The surface this nanobody covers is mostly helical, with hydrophobic side chains lying among charged and polar ones. It belongs to a LysR family transcriptional regulator from Streptococcus, and the sequence shown may be a single domain of that protein.

Target sequence: MLNLQHLEQLIVFSQEGTLSKAAEVLLISQPSLTRNMQMLEDELGVTLFERRKNKLSFTETGHQTVKLTQKFLKQKQKFLDDVQHFALKENYFWWC

Starting nanobody: QVQLVESGGGMVQPGGSLRLSCAASGFTIYRSTMSWVRRAPGKGPEWVSTISDLIAITDYADSVKGRFTISRDNAKNTLYLQMNSLKPEDTALYYCAKGAKDGRLIFDYWGQGTQVTVSS

Every structure and binding outcome here is a computer model's prediction about the interface, not a measurement. Each mutant is built on the best design so far, the incumbent, and compared with it. The nanobody's three variable loops are CDR1, CDR2 and CDR3. The starting design has no reliable placement on the target, so its contacts are unknown.

## Mutant 1: D53S

Serine replaces an aspartate in CDR2, removing a negative charge from a position with no known partner. The substitution is predicted to be harmless but brings no gain. The placement remains uncertain, and the starting design stays the incumbent.

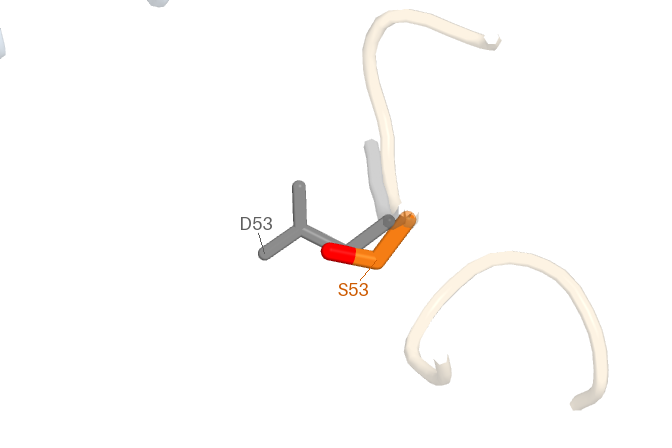
Close-up of D53S, with the old side chain gray and the new one orange; target residues, blue in these views, are too distant to appear here. Throughout, dashed lines are the polar contacts of just the one model drawn; the discussion ignores those that don't recur across predictions.

## Mutant 2: T58G

T58, also in CDR2 and without an assigned contact, loses its side chain. Predicted affinity is lower, so threonine stays. Glycine may make this stretch too flexible, though there is no dependable complex to check that against.

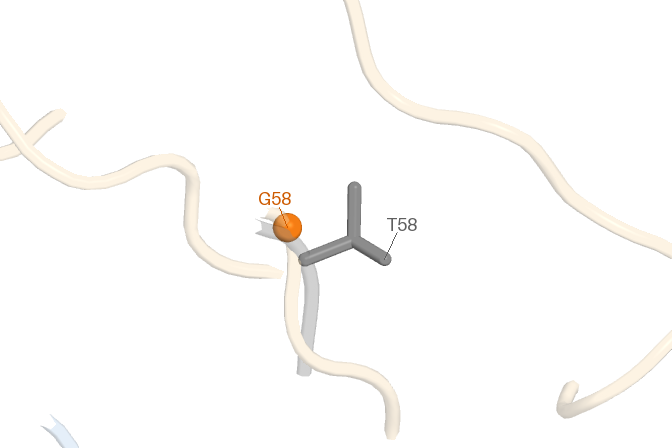
Close-up of T58G, with no target residue near enough to draw.

## Mutant 3: I55Y

A large aromatic side chain takes the place of I55 in CDR2, whose partners are unknown. This is predicted to be harmful and is discarded. The position may have too little room for tyrosine, but the binding geometry is still unresolved.

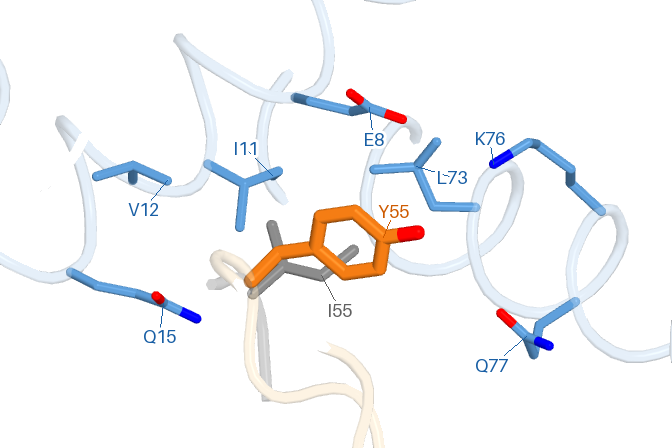
I55Y with target residues E8, I11, V12, Q15, L73, K76 and Q77.

## Mutant 4: R31S, I55E, D102R

Three residues with undefined contacts change together: CDR1 loses a positive charge, CDR2 trades a hydrophobic residue for an acid, and a CDR3 charge turns from negative to positive. The mutant has lower predicted affinity and is dropped. This result cannot apportion the loss among the three.

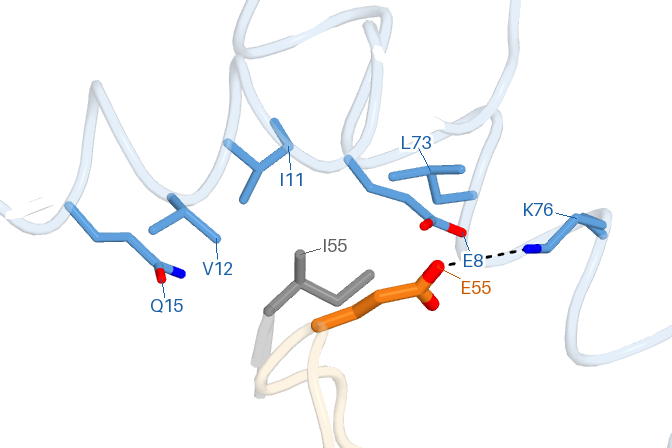
I55E with target residues E8, I11, V12, Q15, L73 and K76.

## Mutant 5: R31S

The CDR1 arginine, which has no established partner, now becomes serine on its own. Predicted affinity falls, and R31 remains. A small polar side chain seems a poor fit here, so it may have contributed to the previous result, although that does not clear the other two substitutions.

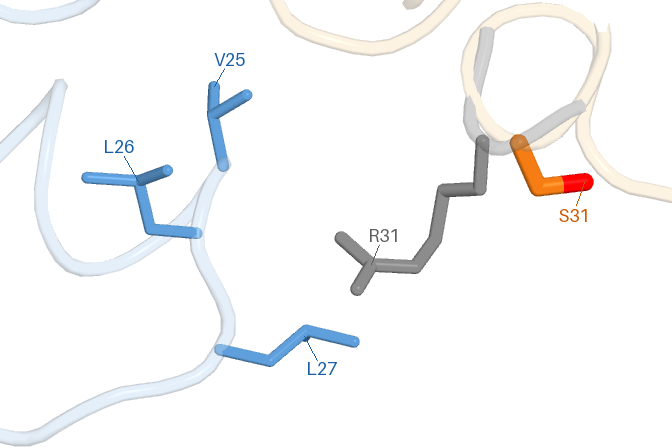
R31S with target residues V25, L26 and L27.

## Mutant 6: F107I, D108V, Y109I

At the end of CDR3, two aromatics and an aspartate of unknown role become branched aliphatic residues. Together they are predicted to be harmful, and none is kept. Three consecutive side chains that branch next to the backbone could distort the loop, but no reliable structure confirms it.

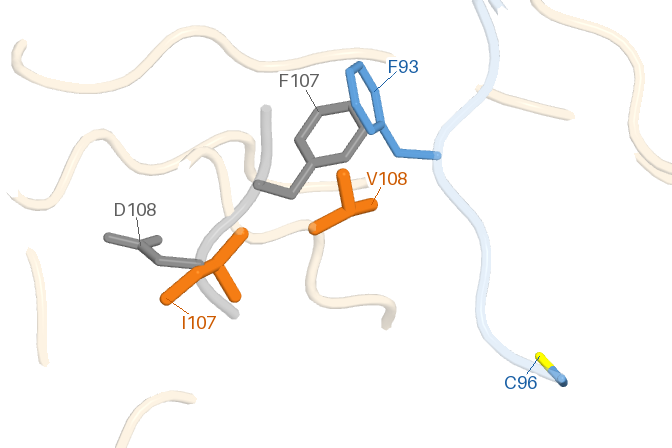
F107I and D108V with target residues F93 and C96.

## Mutant 7: Y109V

Valine replaces Y109 in CDR3, another residue without defined contacts. Predicted affinity is essentially unchanged, and the incumbent stands. The ring seems dispensable, which suggests that the previous loss owed more to binder positions 107 and 108, or to the combination.

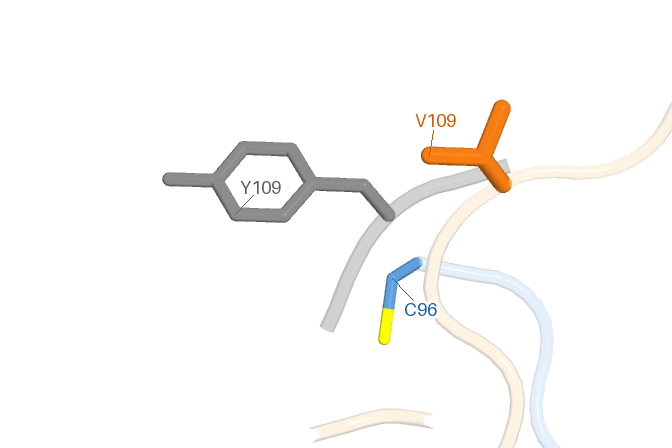
Y109V with target residue C96.

## Mutant 8: I55V

I55 in CDR2, its partners still unknown, is shortened by one carbon. The change is predicted to be harmless, with no advantage that would carry it forward. Set beside the tyrosine result, this suggests that the position accepts a similar aliphatic side chain more readily than a bulky ring.

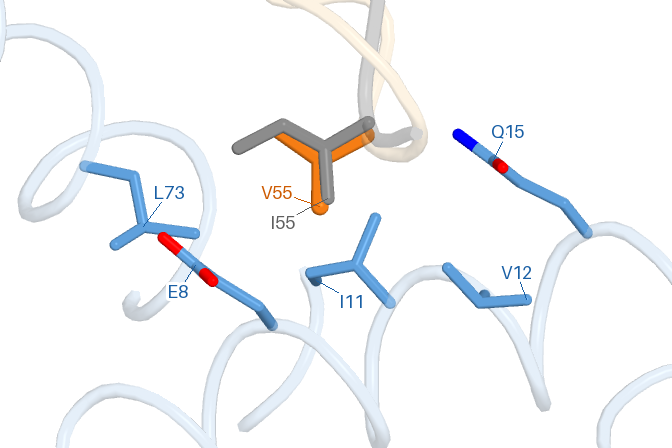
I55V with target residues E8, I11, V12, Q15 and L73.

## Mutant 9: R31L, G103Q, F107L

Leucine replaces R31 in CDR1 and F107 in CDR3, while the CDR3 glycine G103 gains a polar side chain. None of the old residues has a known contact. Predicted affinity is lower and the set is rejected. With the placement unresolved, the cause stays open.

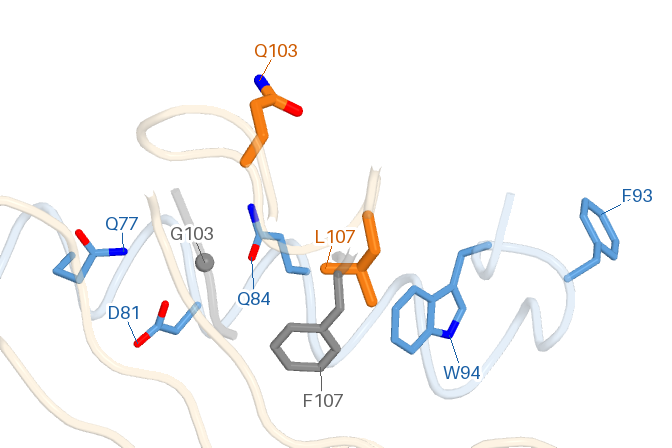
F107L and G103Q with target residues Q77, D81, Q84, F93 and W94.

## Mutant 10: L54Y

L54, a CDR2 residue with no assigned partner, becomes tyrosine. The prediction is that this is harmful, so leucine stays. The added bulk may be hard to accommodate, though no trustworthy contacts show why.

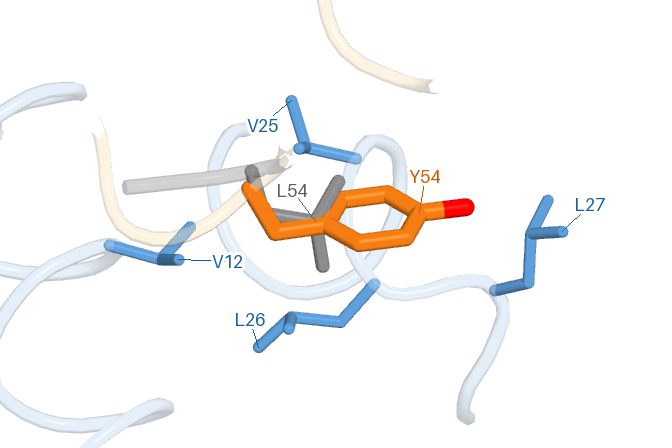
L54Y with target residues V12, V25, L26 and L27.

## Mutant 11: I57T

Threonine keeps the branching of I57 in CDR2 but is smaller and more polar; what the isoleucine touches is undetermined. Predicted affinity drops, and the starting design remains the incumbent. Loss of hydrophobic surface is a plausible reason.

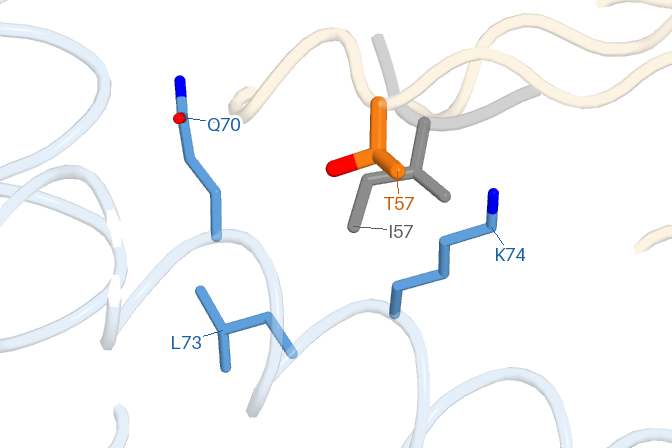
I57T with target residues Q70, L73 and K74.

## Mutant 12: R31Y

R31 in CDR1, without a known partner, exchanges its charged side chain for an aromatic one. Predicted affinity is higher, and this mutant becomes the incumbent.

The modelled complex is now clear enough to read. Binder Y31 hydrogen bonds to the backbone of target V25 and rests against target L27. Tyrosine probably suits this spot because it offers both a flat packing surface and a hydroxyl held at a distance. Serine has the hydroxyl but lacks the ring and the reach.

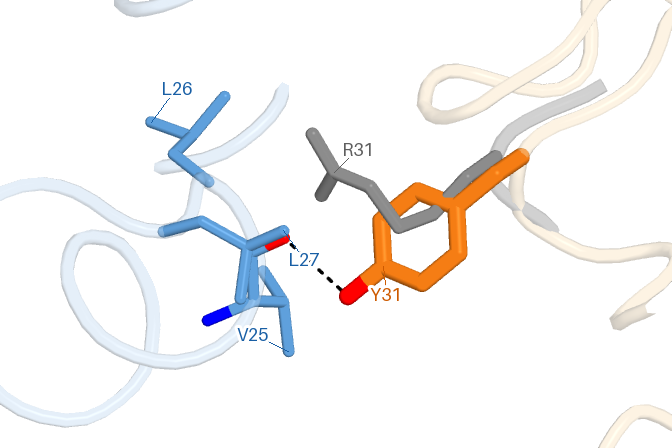
R31Y with target residues V25, L26 and L27.

## Mutant 13: G99Y

G99 in CDR3 makes no lasting contact with the target, and tyrosine puts a large side chain where there was none. Predicted affinity is far higher, so G99Y joins R31Y in the incumbent.

Y99 itself only grazes target D81 and Q84. However, the nanobody shifts, bringing framework residues V37 and P45 against target L88, and framework W47 against target D81. The benefit is therefore probably indirect: filling out the glycine position may reshape or stiffen CDR3 so that the framework can lie against the target helix.

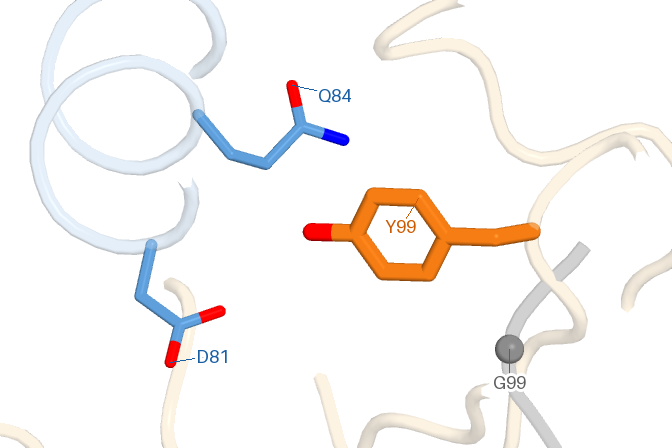
G99Y with target residues D81 and Q84.

## Mutant 14: Y30L, S52I, D53G

Y30 in CDR1, which leans on target V25, becomes leucine. In CDR2, isoleucine replaces S52, which just brushes target Q77, and glycine replaces D53, which sits near the similarly charged target E8. The combination is predicted to be harmful and is not kept.

Binder I52 and T50 now pack against target Q77, and binder L54 meets target V12 and V25. Yet neither L30 nor G53 holds a steady contact, binder I57 leaves target L73 and Q77, and the backbone of binder T58 loses its hydrogen bond to target K74. The new packing seems to displace more valuable interactions, though no single substitution can be blamed.

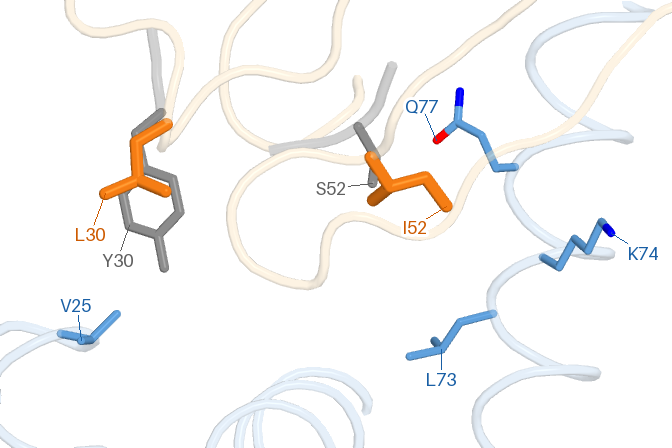
S52I and Y30L with target residues V25, L73, K74 and Q77.

## Mutant 15: D53R, I55L, I106L

In CDR2, arginine reverses the charge of D53 beside target E8, and leucine replaces I55, which touches target I11. In CDR3, I106 has no consistent contact and also becomes leucine. The trio is predicted to be helpful, and all three pass into the incumbent.

R53 forms a salt bridge with target E8, L55 lies against both target E8 and I11, and L106 reaches target W94. Elsewhere, binder Y99 gains a hydrogen bond to target Q84, while framework K65 comes near another positive charge, target K78. Turning repulsion into attraction is an appealing explanation, since merely removing the charge with D53S made little difference in the starting design. The differently branched leucines also add packing, however, so the credit cannot be divided.

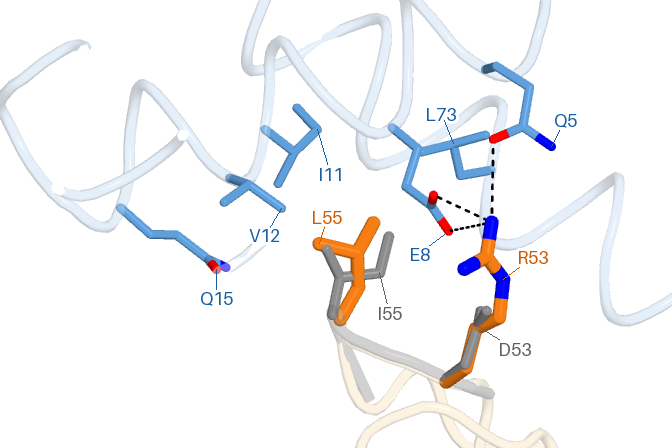
I55L and D53R with target residues Q5, E8, I11, V12, Q15 and L73.

## Mutant 16: Y31L

Leucine replaces the CDR1 tyrosine that bonds to the backbone of target V25 and rests on target L27. Predicted affinity is much lower, and Y31 is retained.

L31 still touches target L27, but its side chain cannot form the hydrogen bond. Binder S52 gains packing with target Q77, whereas binder L55 parts from target E8 and binder Y99 loses its bond to target Q84. Hydrophobicity alone appears insufficient here; the ring and hydroxyl may together help align the wider interface.

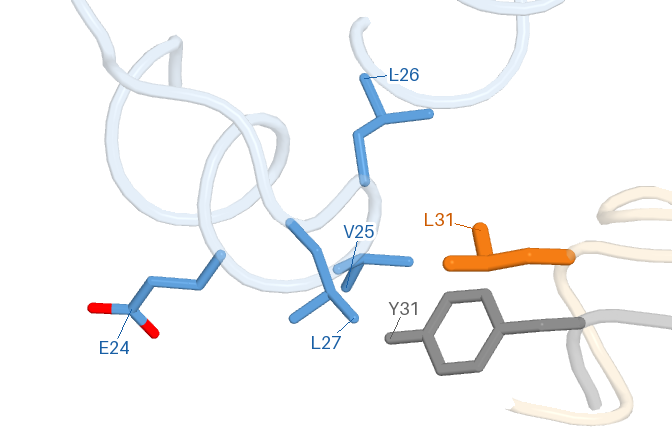
Y31L with target residues E24, V25, L26 and L27.

## Mutant 17: L55A

L55 in CDR2, packed against target E8 and I11, is trimmed to alanine. This is predicted to be very harmful, so the incumbent holds.

A55 still touches target I11 and makes a backbone hydrogen bond to target Q15, but no longer reaches target E8. Binder I57 slips off target Q77, and binder Y99 switches its hydrogen bond from target Q84 to D81. New packing by binder T50 and L54 does not compensate. Since valine was tolerated earlier and tyrosine was not, the position probably needs a medium-sized aliphatic side chain to seat CDR2.

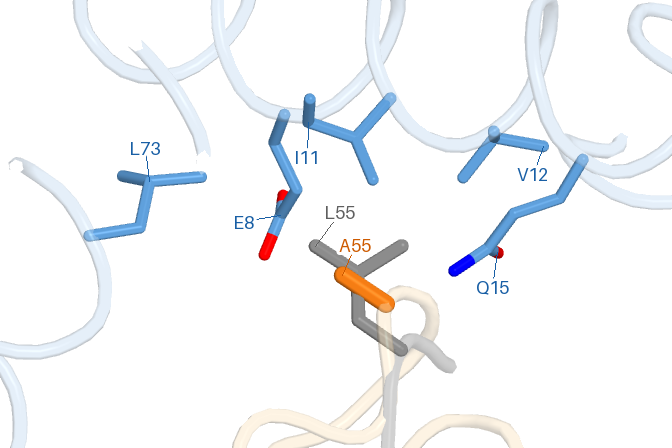
L55A with target residues E8, I11, V12, Q15 and L73.

## Mutant 18: Y99Q

Y99 in CDR3 hydrogen bonds to target Q84; its replacement, glutamine, is also polar but is flexible and has no ring. The result is lower predicted affinity, and tyrosine stays.

Q99 only skims target Q84. Binder L106 picks up target Q84 and L88, but binder L105 loses target L80 and V83, and binder F107 loses target Q84. As the comparison with glycine suggested, the ring probably matters for how it positions other binder residues.

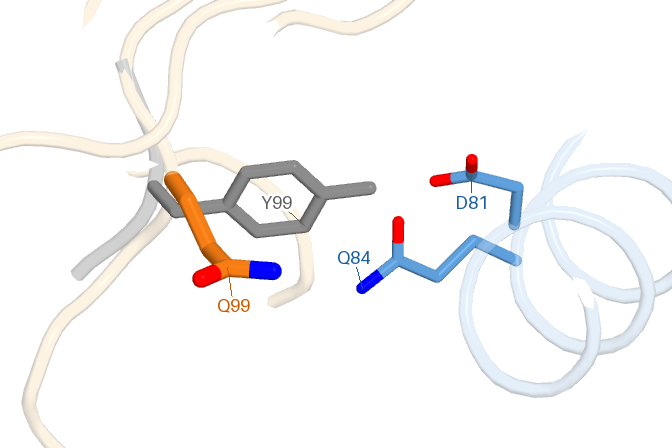
Y99Q with target residues D81 and Q84.

## The resulting design

The best design overall is mutant 15, which carries R31Y, D53R, I55L, G99Y and I106L. Its predicted affinity is far higher than that of the starting nanobody, and its interface is modelled with confidence.

Final nanobody: QVQLVESGGGMVQPGGSLRLSCAASGFTIYYSTMSWVRRAPGKGPEWVSTISRLLAITDYADSVKGRFTISRDNAKNTLYLQMNSLKPEDTALYYCAKYAKDGRLLFDYWGQGTQVTVSS

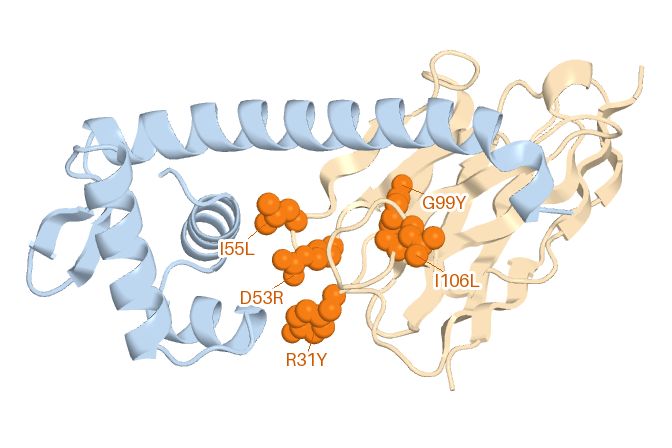
The whole final complex, with the target pale blue, the binder pale orange and the side chains that differ from the start as orange spheres.

## What this target wants from a binder

The predictions favor tyrosine at binder positions 31 and 99, each supported by single substitutions. The first combines packing on target L27 with a bond to the backbone of target V25. The second bonds to target Q84 and appears to organize the surrounding interface.

In CDR2, they favor medium-sized aliphatic residues: L54 against target E8, L55 against target E8 and I11, and I57 against target L73, K74 and Q77. Arginine at binder position 53 complements target E8, although it was only tested in combination.

Much of the remaining modelled interface is hydrophobic. In CDR3, L105 covers target L80 and V83, L106 meets target W94, and F107 lies on target Q84 and L88. Framework V37, P45, Y95 and W110 between them cover target L88, Y92, W94 and W95. Binder D59 and K65 still sit near like charges, target D81 and K78 respectively, and neither was varied.

The predictions argue against serine or leucine at binder position 31, glycine or glutamine at 99, tyrosine at 54 or 55, alanine at 55, threonine at 57 and glycine at 58. They favor side chains that add a contact while leaving their neighbors seated on the target.